Reshaping a nanobody against a Campylobacter Arm domain

A surface that mixes acidic, basic and oily side chains poses an awkward problem: a binder must cover the hydrophobic parts without stranding a charge or meeting it with its like. Such a site, built from helix, strand and loop, lay on this target, an Arm DNA-binding domain-containing protein from Campylobacter, possibly represented by only one domain.

Target sequence: MASFANDLALKKFTLKNKNREWVKDDGVKFLYVLAYKTQKETTKTFYFKYQESDEKRTTKQIRLGKYPSITLAEARAKALELERLRDRGEDLQLATAK

Starting nanobody (VHH) sequence: QVQLQESGGGLVQAGGSLTLSCAVSGLTFSLYAMGWFRQAPGKEREFVAAINDGNGRTYYTDSVKGRFTISRDNAKNTVFLQMNSLKPEDTAVYYCAADLLRLSSSQLREERFLYWGQGTQVTVSS

The two are predicted to dock like this:
Amino acid sequence: MASFANDLALKKFTLKNKNREWVKDDGVKFLYVLAYKTQKETTKTFYFKYQESDEKRTTKQIRLGKYPSITLAEARAKALELERLRDRGEDLQLATAK
Amino acid sequence: QVQLQESGGGLVQAGGSLTLSCAVSGLTFSLYAMGWFRQAPGKEREFVAAINDGNGRTYYTDSVKGRFTISRDNAKNTVFLQMNSLKPEDTAVYYCAADLLRLSSSQLREERFLYWGQGTQVTVSS
């Protein structure tokens, strides 16, 4: 899986022979970017991706917002907050089902 | 434990003013959009006002524009609702709410908000 270390790397990231690609943040464990190519532009959207601690270990994702309207620093801060809530046993699925 | 605690409610004459406060703990407050909702007896809970994290953009329902002002103090982990020119139809239980995701005008529904306070009663007499 491709990754990025900082804002410059994220800004410069481009899709090669793909219409979409997940890119992992090197800085925050559960933070990912979905790069998606449309006919007009390539979008980059931050997601928090985690596994439920249920028996199925279902992968869940929470959309944090589109780069650069939400900055890398802001996305990292929100991802760390979600990680803290998850570590405390909060049900992130209930919190995001709305 | 996440806790939102409203205060400042009470009985006030029509045309009067109140300031509601909501103290927040158990969250990194500056990351959350904050909102106020209200519920009159026998009615559904309705949106009143919200303030985003970061840019601090505010939103208001039409019936309170120009009369109510939402503000926040990130150093005190507190959101405020200044209510001026109060009317009997403003009588309700007022609830504070928090959401981690940045709000837009299409997202001002109670289903968006993660955490809720217990509410504070505001009664406006004629």
């Amino acid at each position: 899986m491709a990754s990025f270390a900082n804002d410059l790397a994220l800004k410069k990231f481009t899709l090669k022979n793909k219409n979409r690609e997940w890119v992992k943040d090197d800085g925050v464990k559960f933070l990912y970017v979905l790069a998606y190519k449309t006919q007009k532009e390539t979008t980059k959207t931050f997601y928090f991706k985690y596994q439920e601690s249920d028996e199925k270990r279902t992968t869940k994702q929470i959309r944090l917002g589109k780069y650069p309207s939400i900055t890398l620093a802001e996305a990292r801060a929100k991802a760390l907050e979600l990680e803290r809530l998850r570590d405390r046993g909060e049900d992130l699925q209930l919190a995001t089902a709305k | 434990q996440v806790q939102l605690q409203e205060s400042g409610g009470g009985l006030v004459q029509a045309g009067g003013s109140l300031t509601l406060s909501c103290a927040v703990s158990g969250l990194t407050f500056s990351l959350y959009a904050m909102g106020w909702f209200r519920q009159a007896p026998g009615k559904e809970r309705e949106f009143v006002a919200a303030i985003n994290d970061g840019n601090g953009r505010t939103y208001y329902t039409d019936s309170v524009k120009g009369r109510f002002t939402i503000s926040r103090d990130n150093a005190k982990n507190t959101v405020f609702l200044q209510m001026n020119s109060l009317k009997p139809e403003d009588t309700a239980v007022y609830y504070c709410a928090a959401d981690l995701l940045r709000l837009s005008s299409s997202q001002l529904r109670e289903e968006r908000f993660l955490y809720w306070g217990q509410g504070t009663q505001v009664t406006v007499s004629s």

Residues are numbered sequentially along each chain, without an antibody numbering scheme. All structures and outcomes were computed from predicted interfaces, and none was measured. Each candidate was built on and compared with the template, the best design up to that point.

1. This candidate changed leucine 31 to glutamine in CDR1 and arginine 102 to lysine in CDR3. Leu31 had rested against the target's Ala77 and Glu81 and hydrogen-bonded through its backbone to Lys78, while Arg102 formed a salt bridge with the target's Glu74. The modeled complex suggested much looser binding than the template's. No reliable pose emerged, so the new contacts were unknown, and neither change could be singled out.

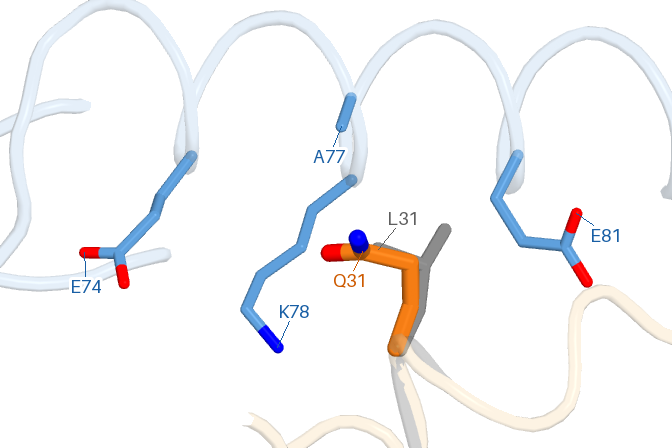
Leucine 31 to glutamine, overlaid on the template's pose near Glu74, Ala77, Lys78 and Glu81, with the old side chain gray, the new one orange and target residues blue. The close-ups each come from a single predicted structure, whose polar contacts are dashed; the text counts only contacts that most of the models share.

2. In CDR2, aspartate 53 to asparagine replaced a residue that formed a salt bridge with the target's Lys78. The model expected binding to fall, although it could not place the nanobody with confidence. Asparagine has nearly aspartate's shape but no charge, which pointed tentatively to the charge as the useful feature.

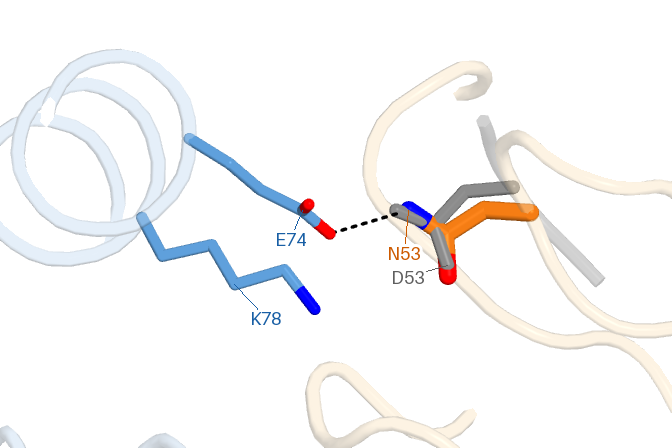
Aspartate 53 to asparagine, with target Glu74 and Lys78.

3. Aspartate 53 to alanine altered the same partner of the target's Lys78. Predicted binding was impaired, and Ala53 made no lasting contact. Both neutral replacements had fared worse, so the salt bridge probably mattered, and Asp53 stayed.

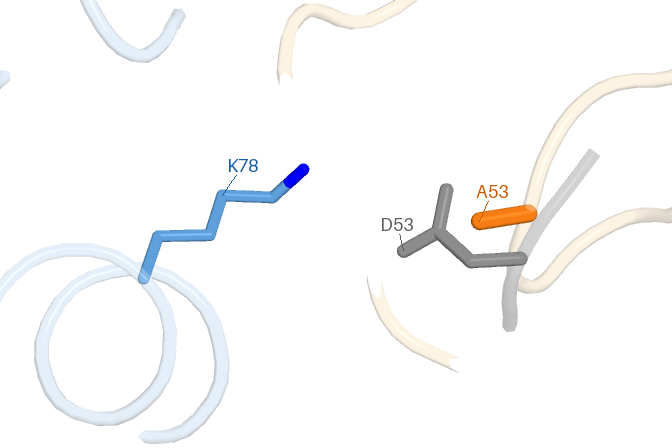
Aspartate 53 to alanine, with target Lys78.

4. Glutamate 111 to aspartate shortened a CDR3 side chain that only grazed the target's Lys98. The change was predicted to be binding-neutral and was not kept. Asp111 had no consistent partner. Elsewhere, the binder's Leu27 settled against the target's Leu85, and the binder's Arg112 came near the similarly charged target Arg63. Position 111 seemed to contribute little.

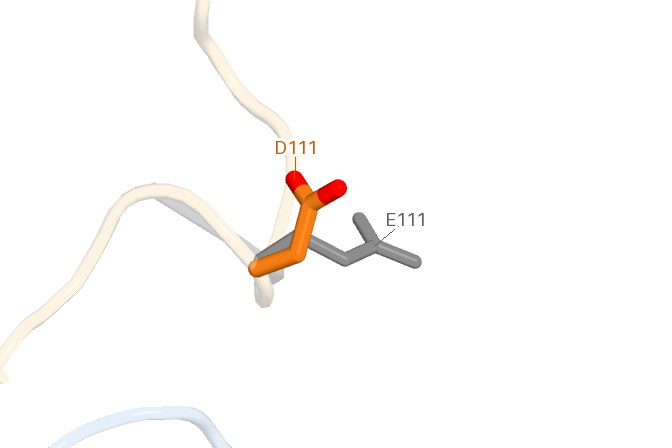
Glutamate 111 to aspartate, with the template overlaid on the new pose and no target residue close enough to draw.

5. Leucine 100 to tryptophan enlarged a CDR3 residue that lay against the target's Lys78, Glu81 and Leu82 and hydrogen-bonded to Lys78 through its backbone. Predicted affinity stood below the template's. Trp100 kept that bond and Leu82 and reached the target's Ile62, but stopped packing against Lys78 and Glu81. The binder's Arg112 also met the target's Lys98. The broad ring probably fitted the helix less well than leucine.

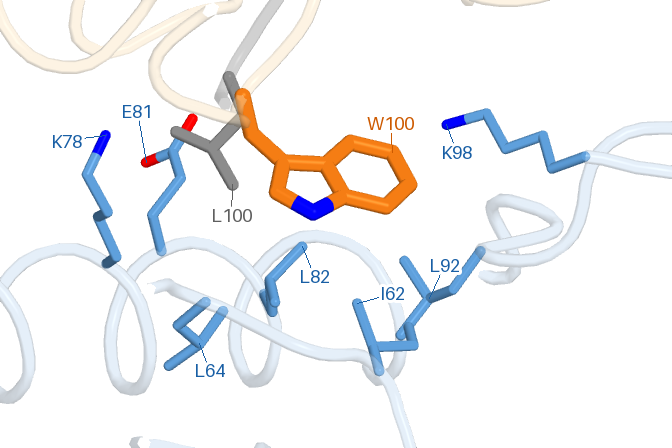
Aromatic substitution of leucine 100 to tryptophan, with target residues including Ile62, Lys78, Glu81 and Leu82.

6. Aspartate 99 to tryptophan changed a CDR3 residue with no regular target contact. The modeled complex suggested tighter binding, and this candidate became the template. Trp99 had no regular contact either, but its neighbors did: Leu101 now leaned on the target's Arg63, and Arg102 formed a backbone-to-backbone hydrogen bond with the target's Leu64, though it also approached the positive Lys78. The benefit was probably indirect, through a better-seated loop.

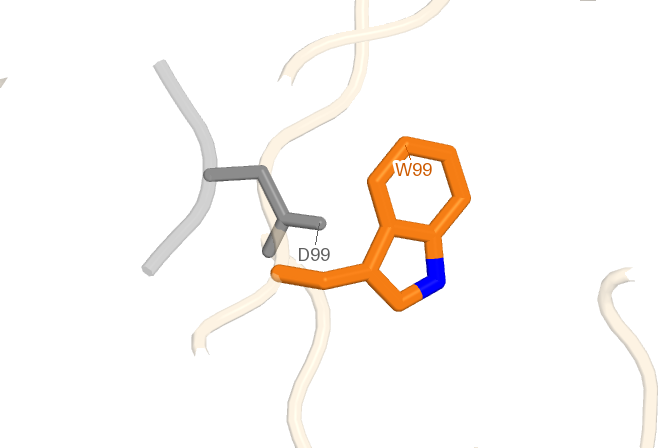
Aspartate 99 to tryptophan, with no target residue close enough to draw.

7. Arginine 102 to lysine was next made alone. Besides bonding to the target's Leu64 and lying near Lys78, Arg102 had hydrogen-bonded to the Ser69 backbone and paired with Glu74. The model expected binding to fall sharply. Lys102 retained only the Glu74 salt bridge. Positive charge was apparently insufficient: arginine's flat guanidinium group can donate hydrogen bonds in several directions and may have held the loop in place.

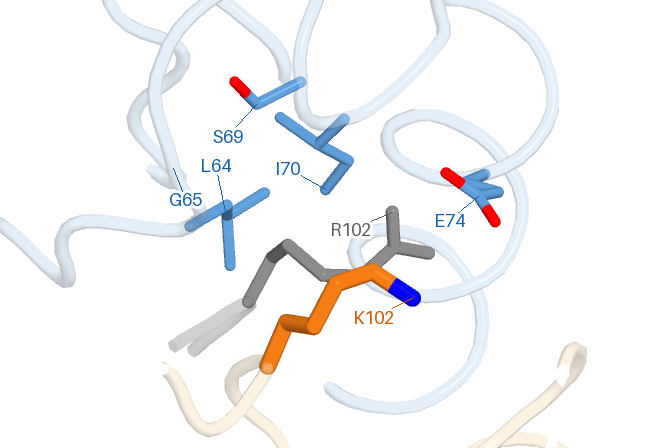
Arginine 102 to lysine, with target Leu64, Gly65, Ser69, Ile70 and Glu74.

8. Arginine 112 to glutamate reversed the charge of a CDR3 residue that merely brushed the target's Thr96. Predicted binding was improved, and the change joined Trp99 in the template. Glu112 formed a salt bridge with the target's Arg63, so an acid likely complemented this basic spot on the strand.

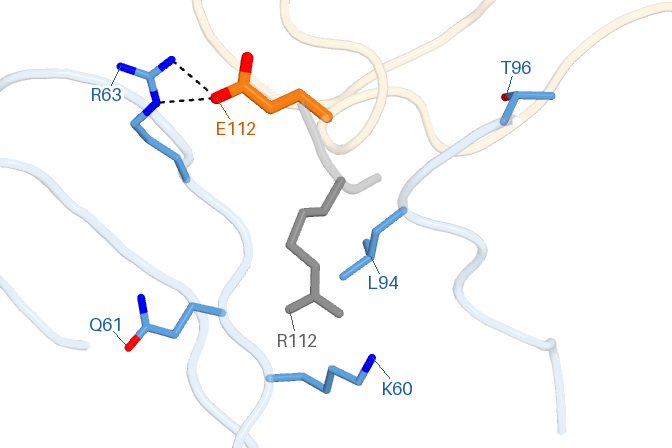
Arginine 112 to glutamate, with target Lys60, Gln61, Arg63, Leu94 and Thr96.

9. This candidate combined glycine 26 to tryptophan in CDR1 with glycine 54 to histidine in CDR2. The Gly26 backbone had hydrogen-bonded to the target's Arg88, and Gly54 scarcely reached Glu74. The pair was a predicted loss for binding. Trp26 lay against Arg88, its backbone bond shifting to the target's Arg84, while His54 remained marginal. Either loop may have needed glycine's flexibility, but the contacts did not settle the cause.

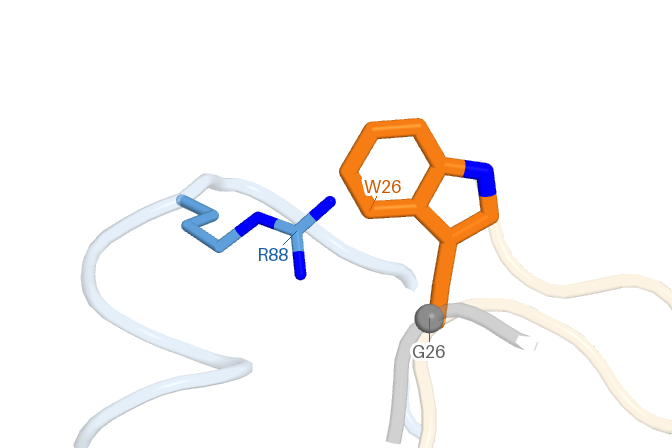
Glycine 26 to tryptophan, with target Arg88.

10. Leucine 100 to phenylalanine replaced a residue that, in this template, packed against the target's Lys78 and Leu82 and kept its backbone bond to Lys78. Predicted affinity stood far below the template's. Phe100 preserved these contacts and added the target's Leu64, while the binder's Tyr115 left the target's Leu85. The contacts did not explain so large a drop, but both aromatic results suggested a space better suited to leucine.

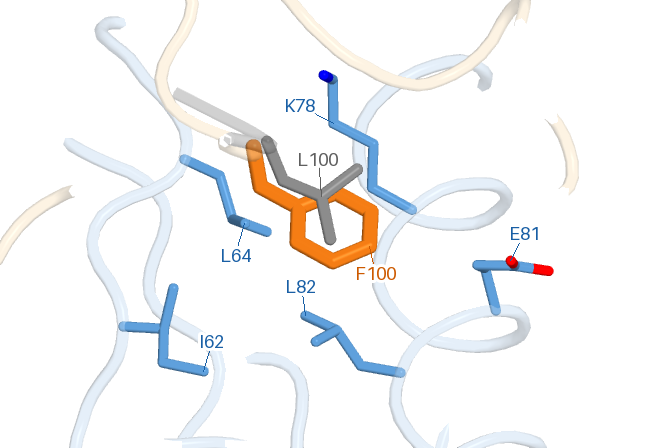
Leucine 100 to phenylalanine, with target Ile62, Leu64, Lys78, Glu81 and Leu82.

11. Glutamate 111 to tryptophan changed a residue now skimming the target's Leu94 and Ala95. The modeled complex suggested essentially unchanged binding, and the template stayed. Trp111 only grazed the target's Arg63. Like the aspartate result, this implied a tolerant position at the rim.

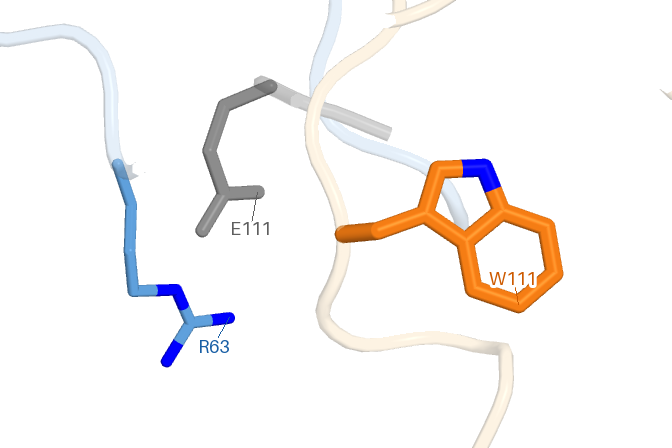
Glutamate 111 to tryptophan near target Arg63, with the template overlaid on the new pose.

12. Phenylalanine 113 to tyrosine added a hydroxyl to a CDR3 ring in faint contact with the target's Gln93, Leu94 and Ala95. The model expected binding to hold, and the change was set aside. Tyr113 just brushed the target's Thr96, apparently finding no hydrogen-bond partner there.

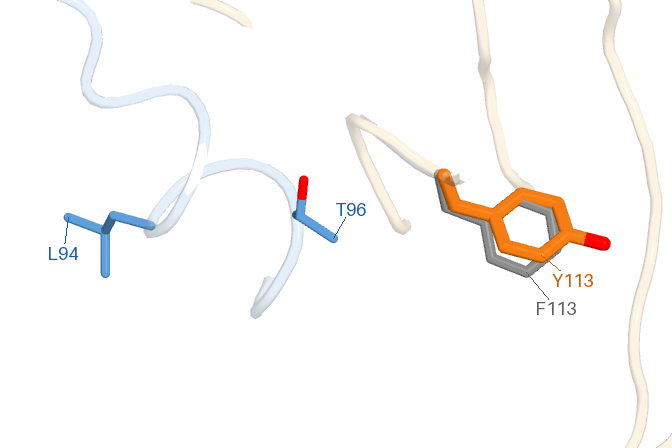
Phenylalanine 113 to tyrosine, with target Leu94 and Thr96.

13. Tyrosine 32 to glycine in CDR1 came with leucine 114 to glycine in CDR3. Tyr32 had both packed against and hydrogen-bonded to the target's Glu81, while Leu114 lightly touched Ile62, Leu82, Gln93 and Leu94. Predicted binding was severely impaired, and the pose was too uncertain to read. Losing the grip on Glu81 was one plausible cause and added loop flexibility another, but the changes were not tested separately.

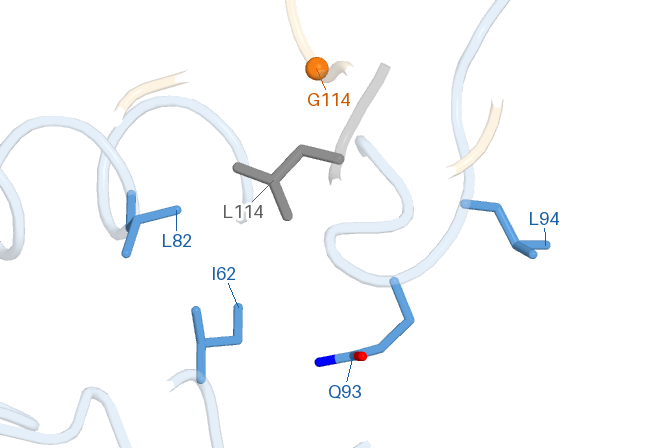
Leucine 114 to glycine, with target Ile62, Leu82, Gln93 and Leu94.

14. Phenylalanine 113 to leucine and tyrosine 115 to leucine replaced CDR3 aromatics. Phe113 had skimmed the target's Gln93 to Ala95, and Tyr115 rested on Leu85. The pair was binding-neutral in the prediction and was not kept. Neither leucine held a contact, but the binder's Trp116 met the target's Ala95. Either the rings contributed little or this contact compensated.

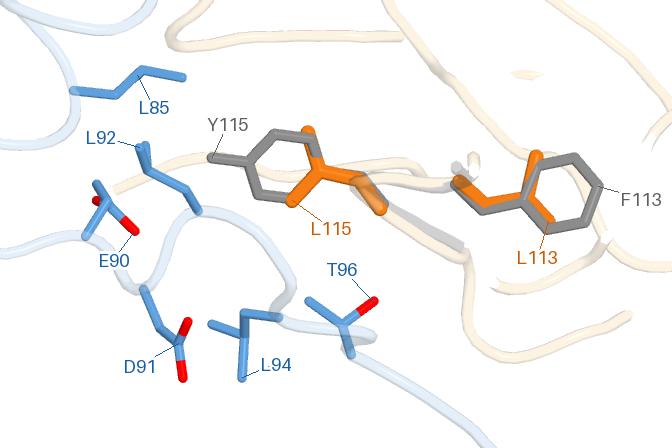
Tyrosine 115 to leucine and phenylalanine 113 to leucine, with target residues including Leu85, Glu90, Leu94 and Thr96.

15. Arginine 109 to isoleucine replaced a positive CDR3 residue near the target's likewise positive Arg63. Predicted affinity stood about level with the template's, so Arg109 remained. Ile109 found no stable partner. Any repulsion had probably been mild, as is common between solvent-exposed charges.

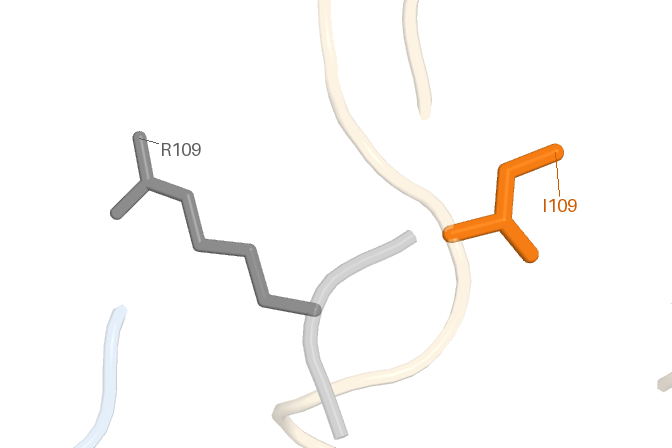
Arginine 109 to isoleucine, with the template overlaid on the new pose and no target residue close enough to draw.

16. This candidate changed leucine 101 to lysine and leucine 114 to proline, both in CDR3. Leu101 had lain against the target's Arg63 and Leu64, while Leu114 grazed Ile62, Leu82, Gln93 and Leu94. The modeled complex suggested far looser binding. Lys101 hardly reached its former partners, and the binder's Glu112 lost its salt bridge, although Pro114 met the target's Ala95 and the binder's Leu100 regained Glu81. Lysine may have been repelled by Arg63, or proline may have distorted the loop.

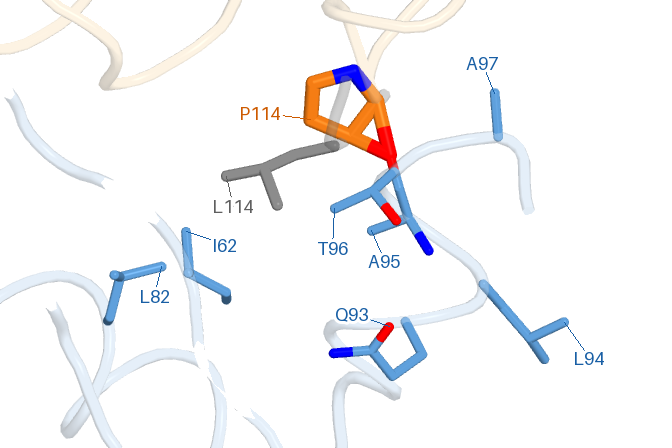
Leucine 114 to proline, with target residues including Ile62, Leu82, Leu94 and Ala95.

17. Leucine 114 to arginine was paired with tyrosine 115 to tryptophan. Leu114 had the same glancing contacts, and Tyr115 rested on the target's Leu85. The model expected binding to rise, and both changes entered the template. Arg114 hydrogen-bonded to the backbone of the target's Asp91 and Gln93 and lay along Leu94, while Trp115 packed against Glu90. The binder's Trp99 now nestled against the target's Ile62, Leu82 and Leu94. Together, the changes probably secured the target's loop and helped bury Trp99, though neither could be credited alone.

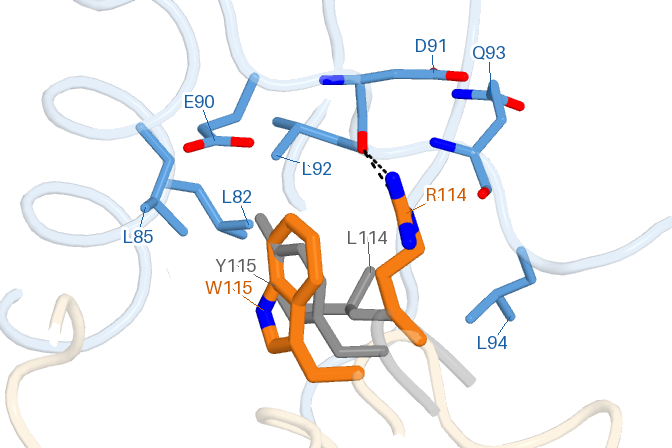
Leucine 114 to arginine and tyrosine 115 to tryptophan, with target residues including Glu90, Asp91, Gln93 and Leu94.

That candidate was the best overall, carrying Trp99, Glu112, Arg114 and Trp115. Its interface was modeled confidently, and its predicted binding far exceeded that of the starting nanobody.

Final sequence: QVQLQESGGGLVQAGGSLTLSCAVSGLTFSLYAMGWFRQAPGKEREFVAAINDGNGRTYYTDSVKGRFTISRDNAKNTVFLQMNSLKPEDTAVYYCAAWLLRLSSSQLREEEFRWWGQGTQVTVSS

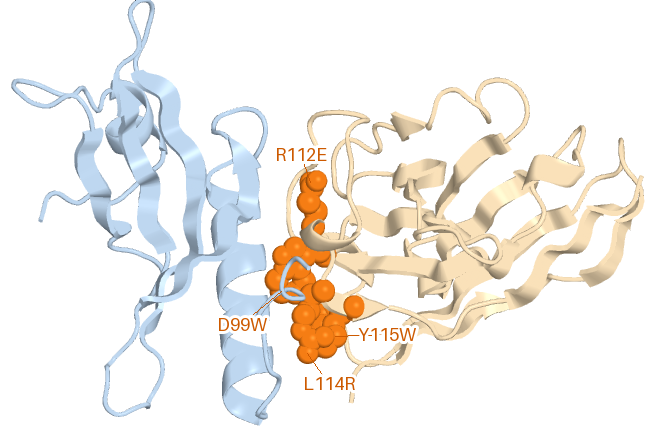
The final complex, with the target pale blue, the binder pale orange and the side chains that differ from the start as orange spheres.

Along the target's helix, the predictions favored a binder with an acid at 53 for Lys78, leucine at 100 against Lys78, Glu81 and Leu82, and arginine at 102 to reach Glu74 and the backbone of Leu64 and Ser69. The binder's Thr28, Leu31 and Tyr32 surrounded the target's Glu81, and Leu101 covered Arg63 and Leu64, though none of these was tested alone.

The predictions also favored tryptophan at 99 beside the target's Ile62, Leu82 and Leu94, and Arg114 with Trp115 against the loop from Glu90 to Leu94. Glutamate was preferred to arginine at 112, although its salt bridge was not among the final contacts. Positions 109, 111 and 113 tolerated what was tried. The changes to avoid were a neutral residue at 53, an aromatic ring at 100 and lysine at 102, and, less certainly because they were tested in pairs, glycine at 32 or 114, lysine at 101, proline at 114 and bulky residues at 26 or 54.